# Nanobody variants against a Flavobacteriales protein

The target was the Fibrobacter succinogenes major paralogous domain-containing protein from a Flavobacteriales bacterium.

Target sequence: MRKTLLGFIAIGLFVFVGCKKDNESSNQLTSNDKPIDADGNVYKSVIIGEQEWMAENLRTTKYSDGTVIPNVESNTQWENLHTGAWSQYENDSQYDSIYGKLYNFYAVNKGNLCPTGWHVPSDEEWIELTDFLATNGHSGSEALALKSTSGWIDDGNGTDDYGWNGLPGGYRDIEGPFSDVGESGNWWSSSQEDGFNAWYRGLYNYDDKVDIYGCVKQYGFSVRCVRD

Starting nanobody, numbered sequentially: QVQLQESGGGLVQAGGSLRLSCAASGRTDIIKIMAWFRQTPGKEREFVAAINWKSGMTLYADSVKGRLTISRGNAKNTVSLQMNVLKPDDTAVYYCAASTSGSSRYYDYWGQGTQVTVSS

Computed backbone of the complex, before any changes:
């Protein structure tokens, strides 16, 4: 186990089997093997059903191979991008530690945006999450179970039943302005709708359902990673 | 289960403006995205603009960006298309469409259309 830093090591009870995915309960191992991005940020994670999700929005400035992702603050430059970029809400670093960064889909589509051993969830993986919530007492209120217990305006806070901690980080518009901090959280799927559009998931202060939408790839959204 | 009714079409000179409206009725609670398409005779229906019903996020075809604006209408369950600096090439039947799946490309409900004619 990684013990270089006071090693908060859970005992690996195993089993296990070469086929890690088949036989391993990642619940038993999460304290030992946290996701670390190329900037050295360490993220909390939670197990929900058979998936392990980051419990924080991604905030890396580098792809997992160490390649730098540009920070594009100019609205005009953002609007014209067809390559990966990040921003922080209102170009203000105080939002970064709370909401993480916003990424256009071109950053997602590189395939190595998440920490090594992690990836941006596909539509199928997002559906697996919401199906788990629906079959475990949250049918019709899946978003309520995912939203954080604070930070949502107009009494929009969730119950955060699984520690997913869905924060309302808003988005960056295709033309560059930012909107909706406190009102919506928006997360990319890795799944493309076509050559110009990709899928994402929306949570809203006024709604208890997780919404599925397609949109143009230039929007800046939050990213959550799932373990491989 | 969703019905869509367009209005506001008509004849306008090049450089002029029009505002189209679309009213949704029936199961409006299942609508996720509203859009405008247009069609000229002999051509396939062409995407113009879409708006996410909850967030207000928009997308536009490149050919209309900066001239046409989709927004929620003033009345409940309506969307509008503000059309400025109109060109003869904008002459078409304009259709309102709704997606209940959340797809920005697939629309399962359609209006009957409203004619826009831009004279040179």
């Amino acid at each position: 186990m990684r013990k270089t830093l006071l090693g908060f090591i859970a005992i690996g009870l195993f089993v296990f089997v070469g086929c890690k995915k088949d036989n391993e309960s990642s619940n038993q191992l999460t304290s030992n093997d946290k996701p670390i991005d190329a900037d050295g940020n360490v993220y909390k994670s939670v197990i929900i059903g058979e998936q392990e999700w980051m419990a924080e929005n991604l905030r890396t400035t580098k792809y997992s191979d160490g390649t730098v992702i540009p920070n594009v603050e100019s609205n005009t430059q953002w609007e014209n991008l067809h390559t990966g970029a990040w921003s922080q809400y209102e170009n203000d670093s105080q939002y970064d530690s709370i909401y993480g960064k916003l990424y256009n889909f071109y950053a997602v589509n590189k395939g190595n945006l998440c920490p090594t051993g992690w990836h941006v969830p596909s539509d199928e993986e997002w559906i697996e999450l919401t199906d788990f919530l629906a079959t475990n007492g949250h049918s019709g209120s899946e978003a309520l179970a995912l939203k954080s217990t604070s930070g949502w305006i107009d009494d929009g806070n969730g119950t955060d039943d699984y520690g997913w901690n869905g924060l309302p980080g808003g988005y960056r518009d295709i033309e560059g302005p930012f909107s909706d901090v406190g009102e919506s959280g928006n997360w990319w799927s890795s799944s493309q709708e076509d050559g110009f559009n990709a899928w994402y998931r929306g949570l809203y202060n006024y709604d208890d359902k997780v919404d599925i939408y397609g949109c143009v790839k230039q929007y800046g959204f939050s990213v959550r990673c799932v373990r491989d | 289960q969703v019905q869509l009714q367009e209005s506001g079409g008509g004849l306008v000179q090049a450089g002029g403006s029009l505002r189209l409206s679309c009213a949704a009725s029936g199961r409006t609670d299942i609508i996720k995205i509203m859009a405008w398409f247009r069609q000229t005779p002999g051509k396939e229906r062409e995407f113009v603009a879409a708006i996410n019903w909850k967030s207000g996020m928009t997308l536009y075809a490149d050919s209309v960006k900066g001239r046409l604006t989709i927004s929620r209408g003033n009345a409940k369950n309506t969307v509008s298309l503000q059309m400025n600096v109109l060109k003869p090439d904008d002459t078409a039947v304009y259709y309102c469409a709704a997606s209940t799946s959340g797809s920005s490309r697939y629309y399962d409900y359609w209006g009957q259309g409203t004619q826009v004619t831009v004279s040179s």

All structures and binding effects described here were computed, not measured.

## 1. N52M/G102M

Binder Asn52 in CDR2 hydrogen-bonded to target Tyr200 and rested against Tyr213, while Gly102 in CDR3 paired backbones with target Gly214. The swaps were predicted to destabilize the complex severely. No reliable binding mode emerged, so neither could be singled out.

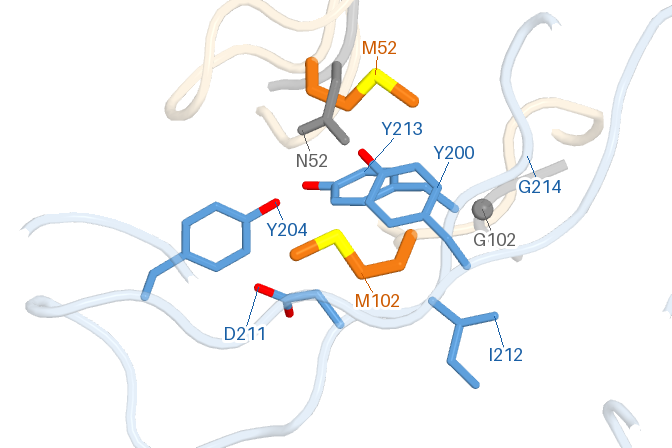
N52M/G102M near target Tyr200, Tyr213 and Gly214, with old side chains gray, new ones orange and target residues blue. Dashes in these pictures mark polar contacts in a single prediction; the text follows the consensus of the predictions, so the two can differ.

## 2. N52Q/T58V

Binder Asn52 touched target Tyr200 and Tyr213, and the backbone of Thr58 hydrogen-bonded to target Tyr219. This variant was expected to help and became the parent.

Gln52 and Val58 kept those contacts, but the binder shifted. Its Lys32 left target Tyr213 for salt bridges with Asp207 and Asp211, while its Lys54 lost target Tyr204 and Asp207. The gain may reflect this resettling, though neither swap was tested alone.

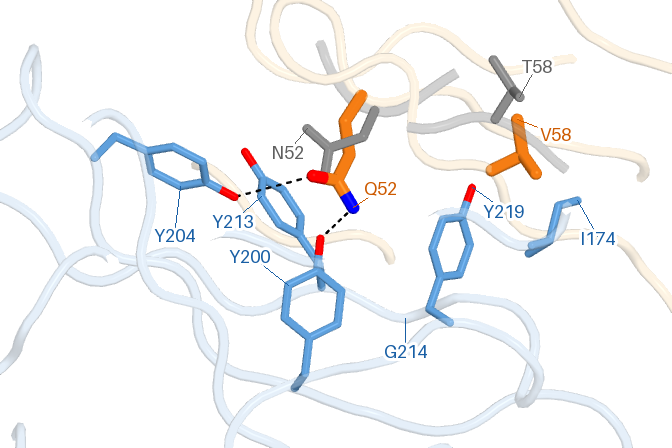
N52Q/T58V beside target Tyr200, Tyr213 and Tyr219.

## 3. I33V/S103R

Binder Ile33 in CDR1 lay against target Tyr213, and Ser103 in CDR3 grazed target Ile212. The pair was predicted to be tolerated without benefit, and the parent stayed. Val33 held the tyrosine and Arg103 leaned on the isoleucine, but binder Ser104 lost contacts with target Trp199, Ile212 and Tyr213, perhaps cancelling any gain.

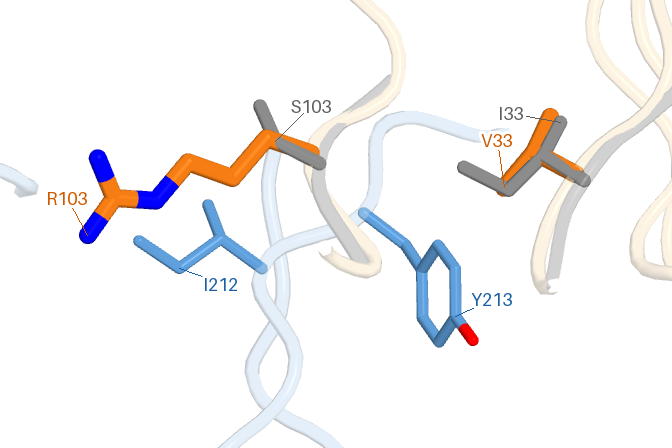
I33V/S103R with target Ile212 and Tyr213.

## 4. G102M

In this parent, Gly102 shared a backbone hydrogen bond with target Ile212. Methionine alone was predicted to be highly damaging. The binder could not be placed reliably, suggesting that the loop needed glycine's small size or backbone freedom.

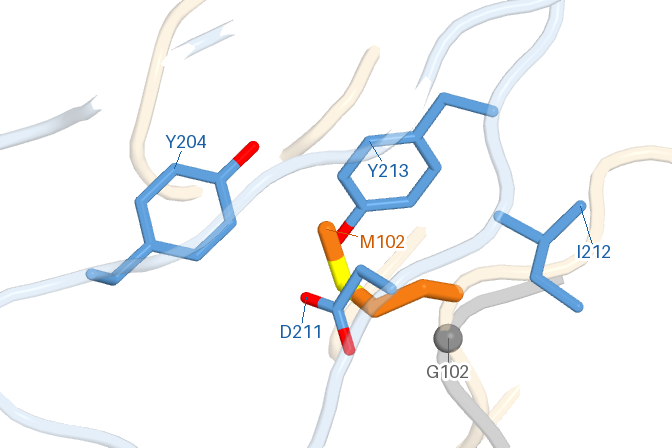
G102M overlaid on the parent's pose, near target Tyr204, Asp211, Ile212 and Tyr213.

## 5. G102L

Leucine replaced the same binder glycine, the backbone partner of target Ile212. It was expected to hurt badly. There was again no dependable pose, consistent with a bulky side chain obstructing a close approach between backbones.

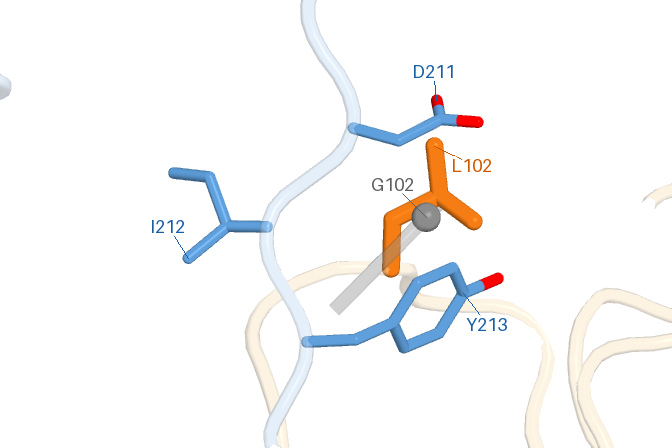
G102L next to target Asp211, Ile212 and Tyr213.

## 6. K32V/Q52V

Binder Lys32 formed salt bridges with target Asp207 and Asp211, while Gln52 engaged target Tyr200 and Tyr213. A large destabilization was predicted for the two valines. The variant found no convincing position, possibly because short, nonpolar side chains could supply neither the charge pairing nor the hydrogen bond.

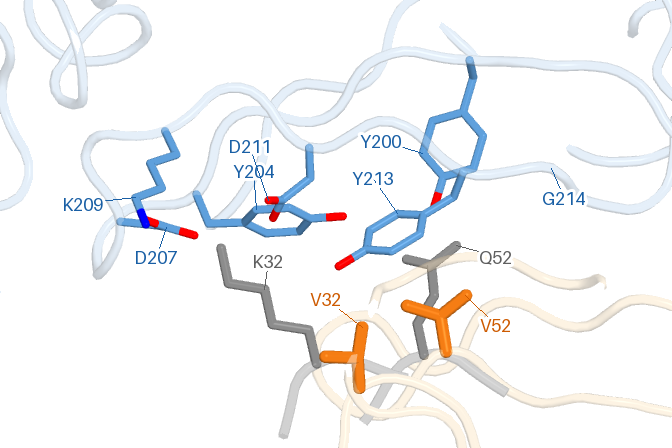
K32V/Q52V among target Tyr200, Asp207, Asp211 and Tyr213.

## 7. S103P/S104R

Binder Ser103 only brushed target Ile212, whereas Ser104 sat against target Trp199 and Tyr213 and hydrogen-bonded to the backbones of Ile212 and Gly214. Together the swaps were predicted to be very damaging.

Pro103 stayed peripheral and Arg104 had no lasting partner. Binder Gly102 also lost its backbone bond, and Arg105 lost target Asp123 and Trp199. Arginine's bulk, proline's rigidity or both probably dislodged CDR3.

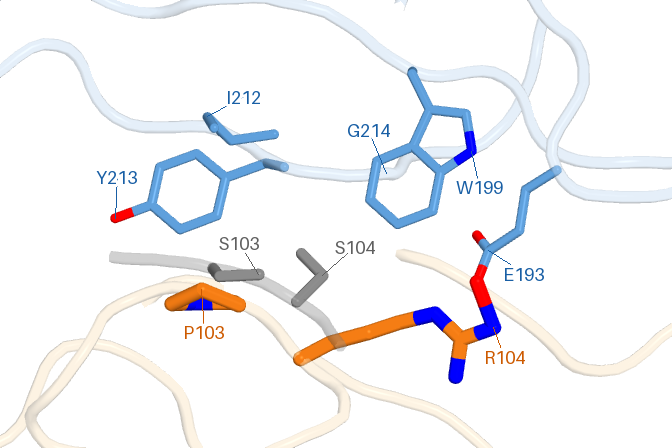
S103P/S104R near target Trp199, Ile212, Tyr213 and Gly214.

## 8. G102K

Lysine took the place of binder Gly102, whose backbone bonded to target Ile212. This was expected to hurt, though less than methionine or leucine.

Lys102 lay against target Ile212 and hydrogen-bonded to the backbone of Val210. However, binder Ser104 lost its hold on target Trp199 and Ile212, and Lys32 its bridge to target Asp207. A polar tip may have partly repaid the cost of fitting a side chain here.

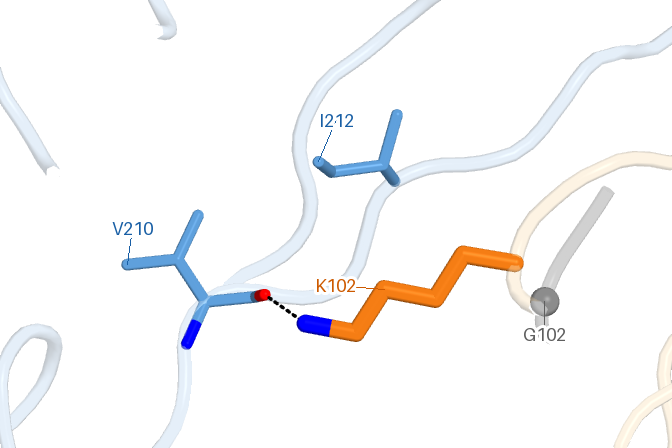
G102K with target Val210 and Ile212, the parent superimposed on the variant's pose.

## 9. G56N/G102M

Binder Gly56 in CDR2 had no persistent target contact, while Gly102 bonded to target Ile212. The combination was predicted to destabilize the complex greatly. Its placement was uncertain, and G102M, which had done the same alone, was probably sufficient cause.

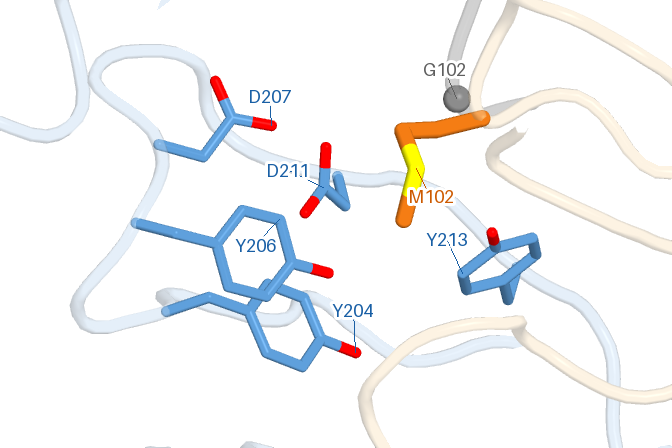
The G102M swap near target Tyr204, Asp211 and Tyr213.

## 10. K54G/S55P

In CDR2, Lys54 rested on target Tyr206, and Ser55 lightly touched target Tyr171 and Asp180. Predicted to be advantageous, these swaps joined N52Q/T58V in a new parent.

The binder adopted a different pose, with the Gly54 backbone hydrogen-bonded to target Tyr206 and Pro55 nestled against target Tyr204 and Tyr213. Proline rings suit aromatic faces, and the adjacent glycine may have eased the turn, but their contributions were not separated.

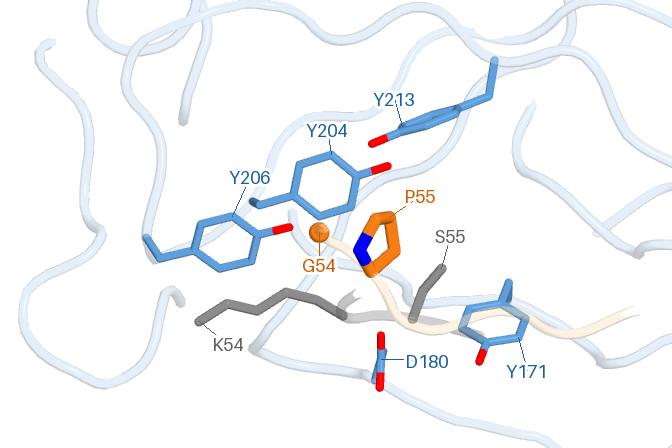
K54G/S55P with target Tyr171, Asp180, Tyr204, Tyr206 and Tyr213.

## 11. K32G/S101Y

Binder Lys32 now only skimmed target Ile212 and Tyr213, and Ser101 was similarly marginal at target Trp199 and Ile212. The variant was expected to hurt severely. It had no trustworthy pose, and the loss of such faint contacts does not explain why.

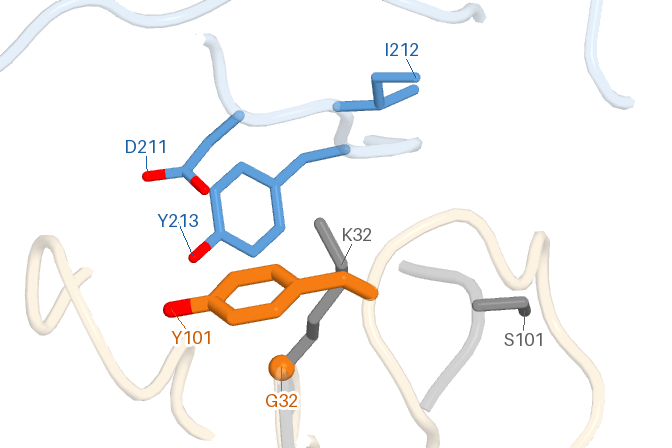
K32G/S101Y overlaid on the parent's pose, beside target Asp211, Ile212 and Tyr213.

## 12. R105F

Binder Arg105 in CDR3 lay along target Glu193 and Asp194, forming a salt bridge with the latter. Phenylalanine was predicted to be strongly damaging. It made no sustained contact, the binder shifted, and binder Ser104 lost its hydrogen bond to target Asn197. An uncharged ring was presumably a poor match for this acidic loop.

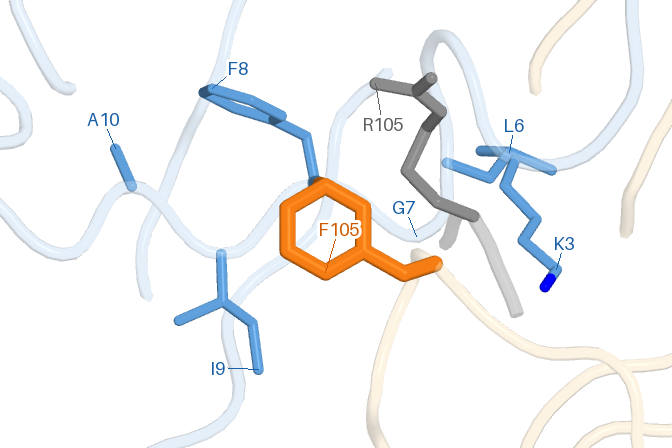
R105F with the parent superimposed on the variant's pose, showing target Lys3 and Leu6 through Ala10.

## 13. P55Y/S104K

Binder Pro55 contacted target Tyr204 and Tyr213, while Ser104 now hydrogen-bonded to target Glu193 and Asn197. Replacing both was predicted to destabilize the complex sharply. No clear binding mode remained, perhaps because one or both sites lacked room for a larger residue.

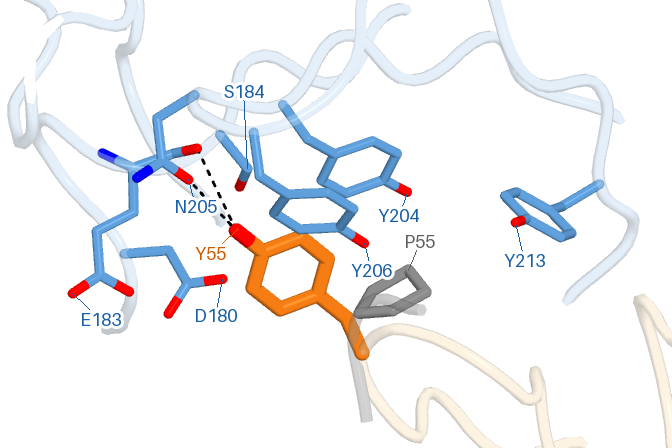
The P55Y swap near target Tyr204, Tyr206 and Tyr213.

## 14. I33R

Binder Ile33 made a nonpolar contact with target Tyr213. Arginine was predicted to stabilize the complex and was kept. Arg33 hydrogen-bonded to the backbone of target Gly214, and the backbone of binder Lys32 gained a bond to target Tyr213. The longer, polar residue probably reached a partner that isoleucine could not use.

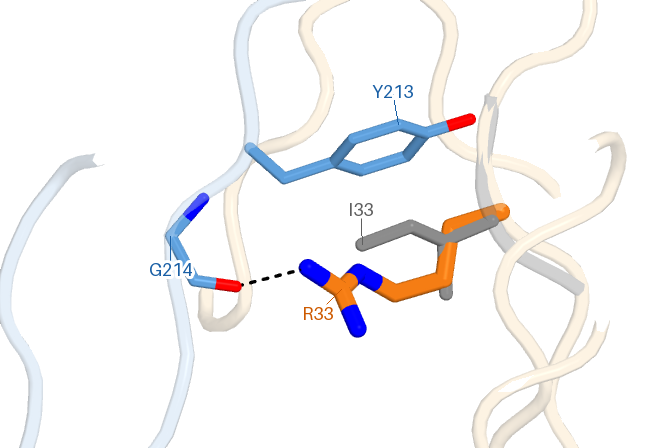
I33R beside target Tyr213 and Gly214.

## The resulting design

Variant 14, carrying I33R/N52Q/K54G/S55P/T58V, was the best overall and was predicted to form a far more stable complex than the starting nanobody, with a confidently modelled interface.

Final sequence: QVQLQESGGGLVQAGGSLRLSCAASGRTDIIKRMAWFRQTPGKEREFVAAIQWGPGMVLYADSVKGRLTISRGNAKNTVSLQMNVLKPDDTAVYYCAASTSGSSRYYDYWGQGTQVTVSS

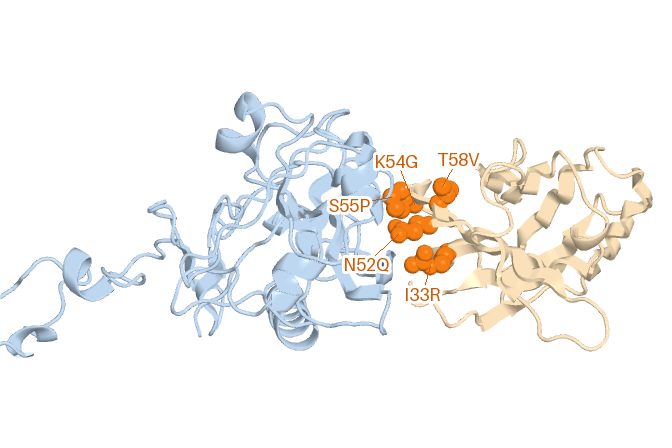
The whole final complex, with the target pale blue, the binder pale orange and side chains changed from the start as orange spheres.

## What the target wants

The predictions favored a CDR2 that fitted closely against the target's tyrosines. Binder Gln52 offered an amide to target Tyr200, Gly54 and Pro55 presented a compact turn to target Tyr204, Tyr206 and Tyr213, and the unchanged Met57 and Leu59 gave nonpolar cover to target Tyr171, Tyr219, Phe221 and Val216. At binder position 33, arginine, a long hydrogen-bond donor, was preferred to isoleucine.

In CDR3, the predictions favored glycine at 102 for backbone pairing with target Gly214, small polar residues at 103 and 104 for target Glu193 and Asn197, and arginine at 105 opposite target Asp194. Position 103 appeared more forgiving in an earlier pose.

They argued most directly against large side chains at binder position 102 and against trading the charge at 105 for an aromatic ring. Valines at 32 and 52, bulky residues at 55 and 104, and K32G/S101Y also looked unfavorable, but that evidence came only from paired swaps.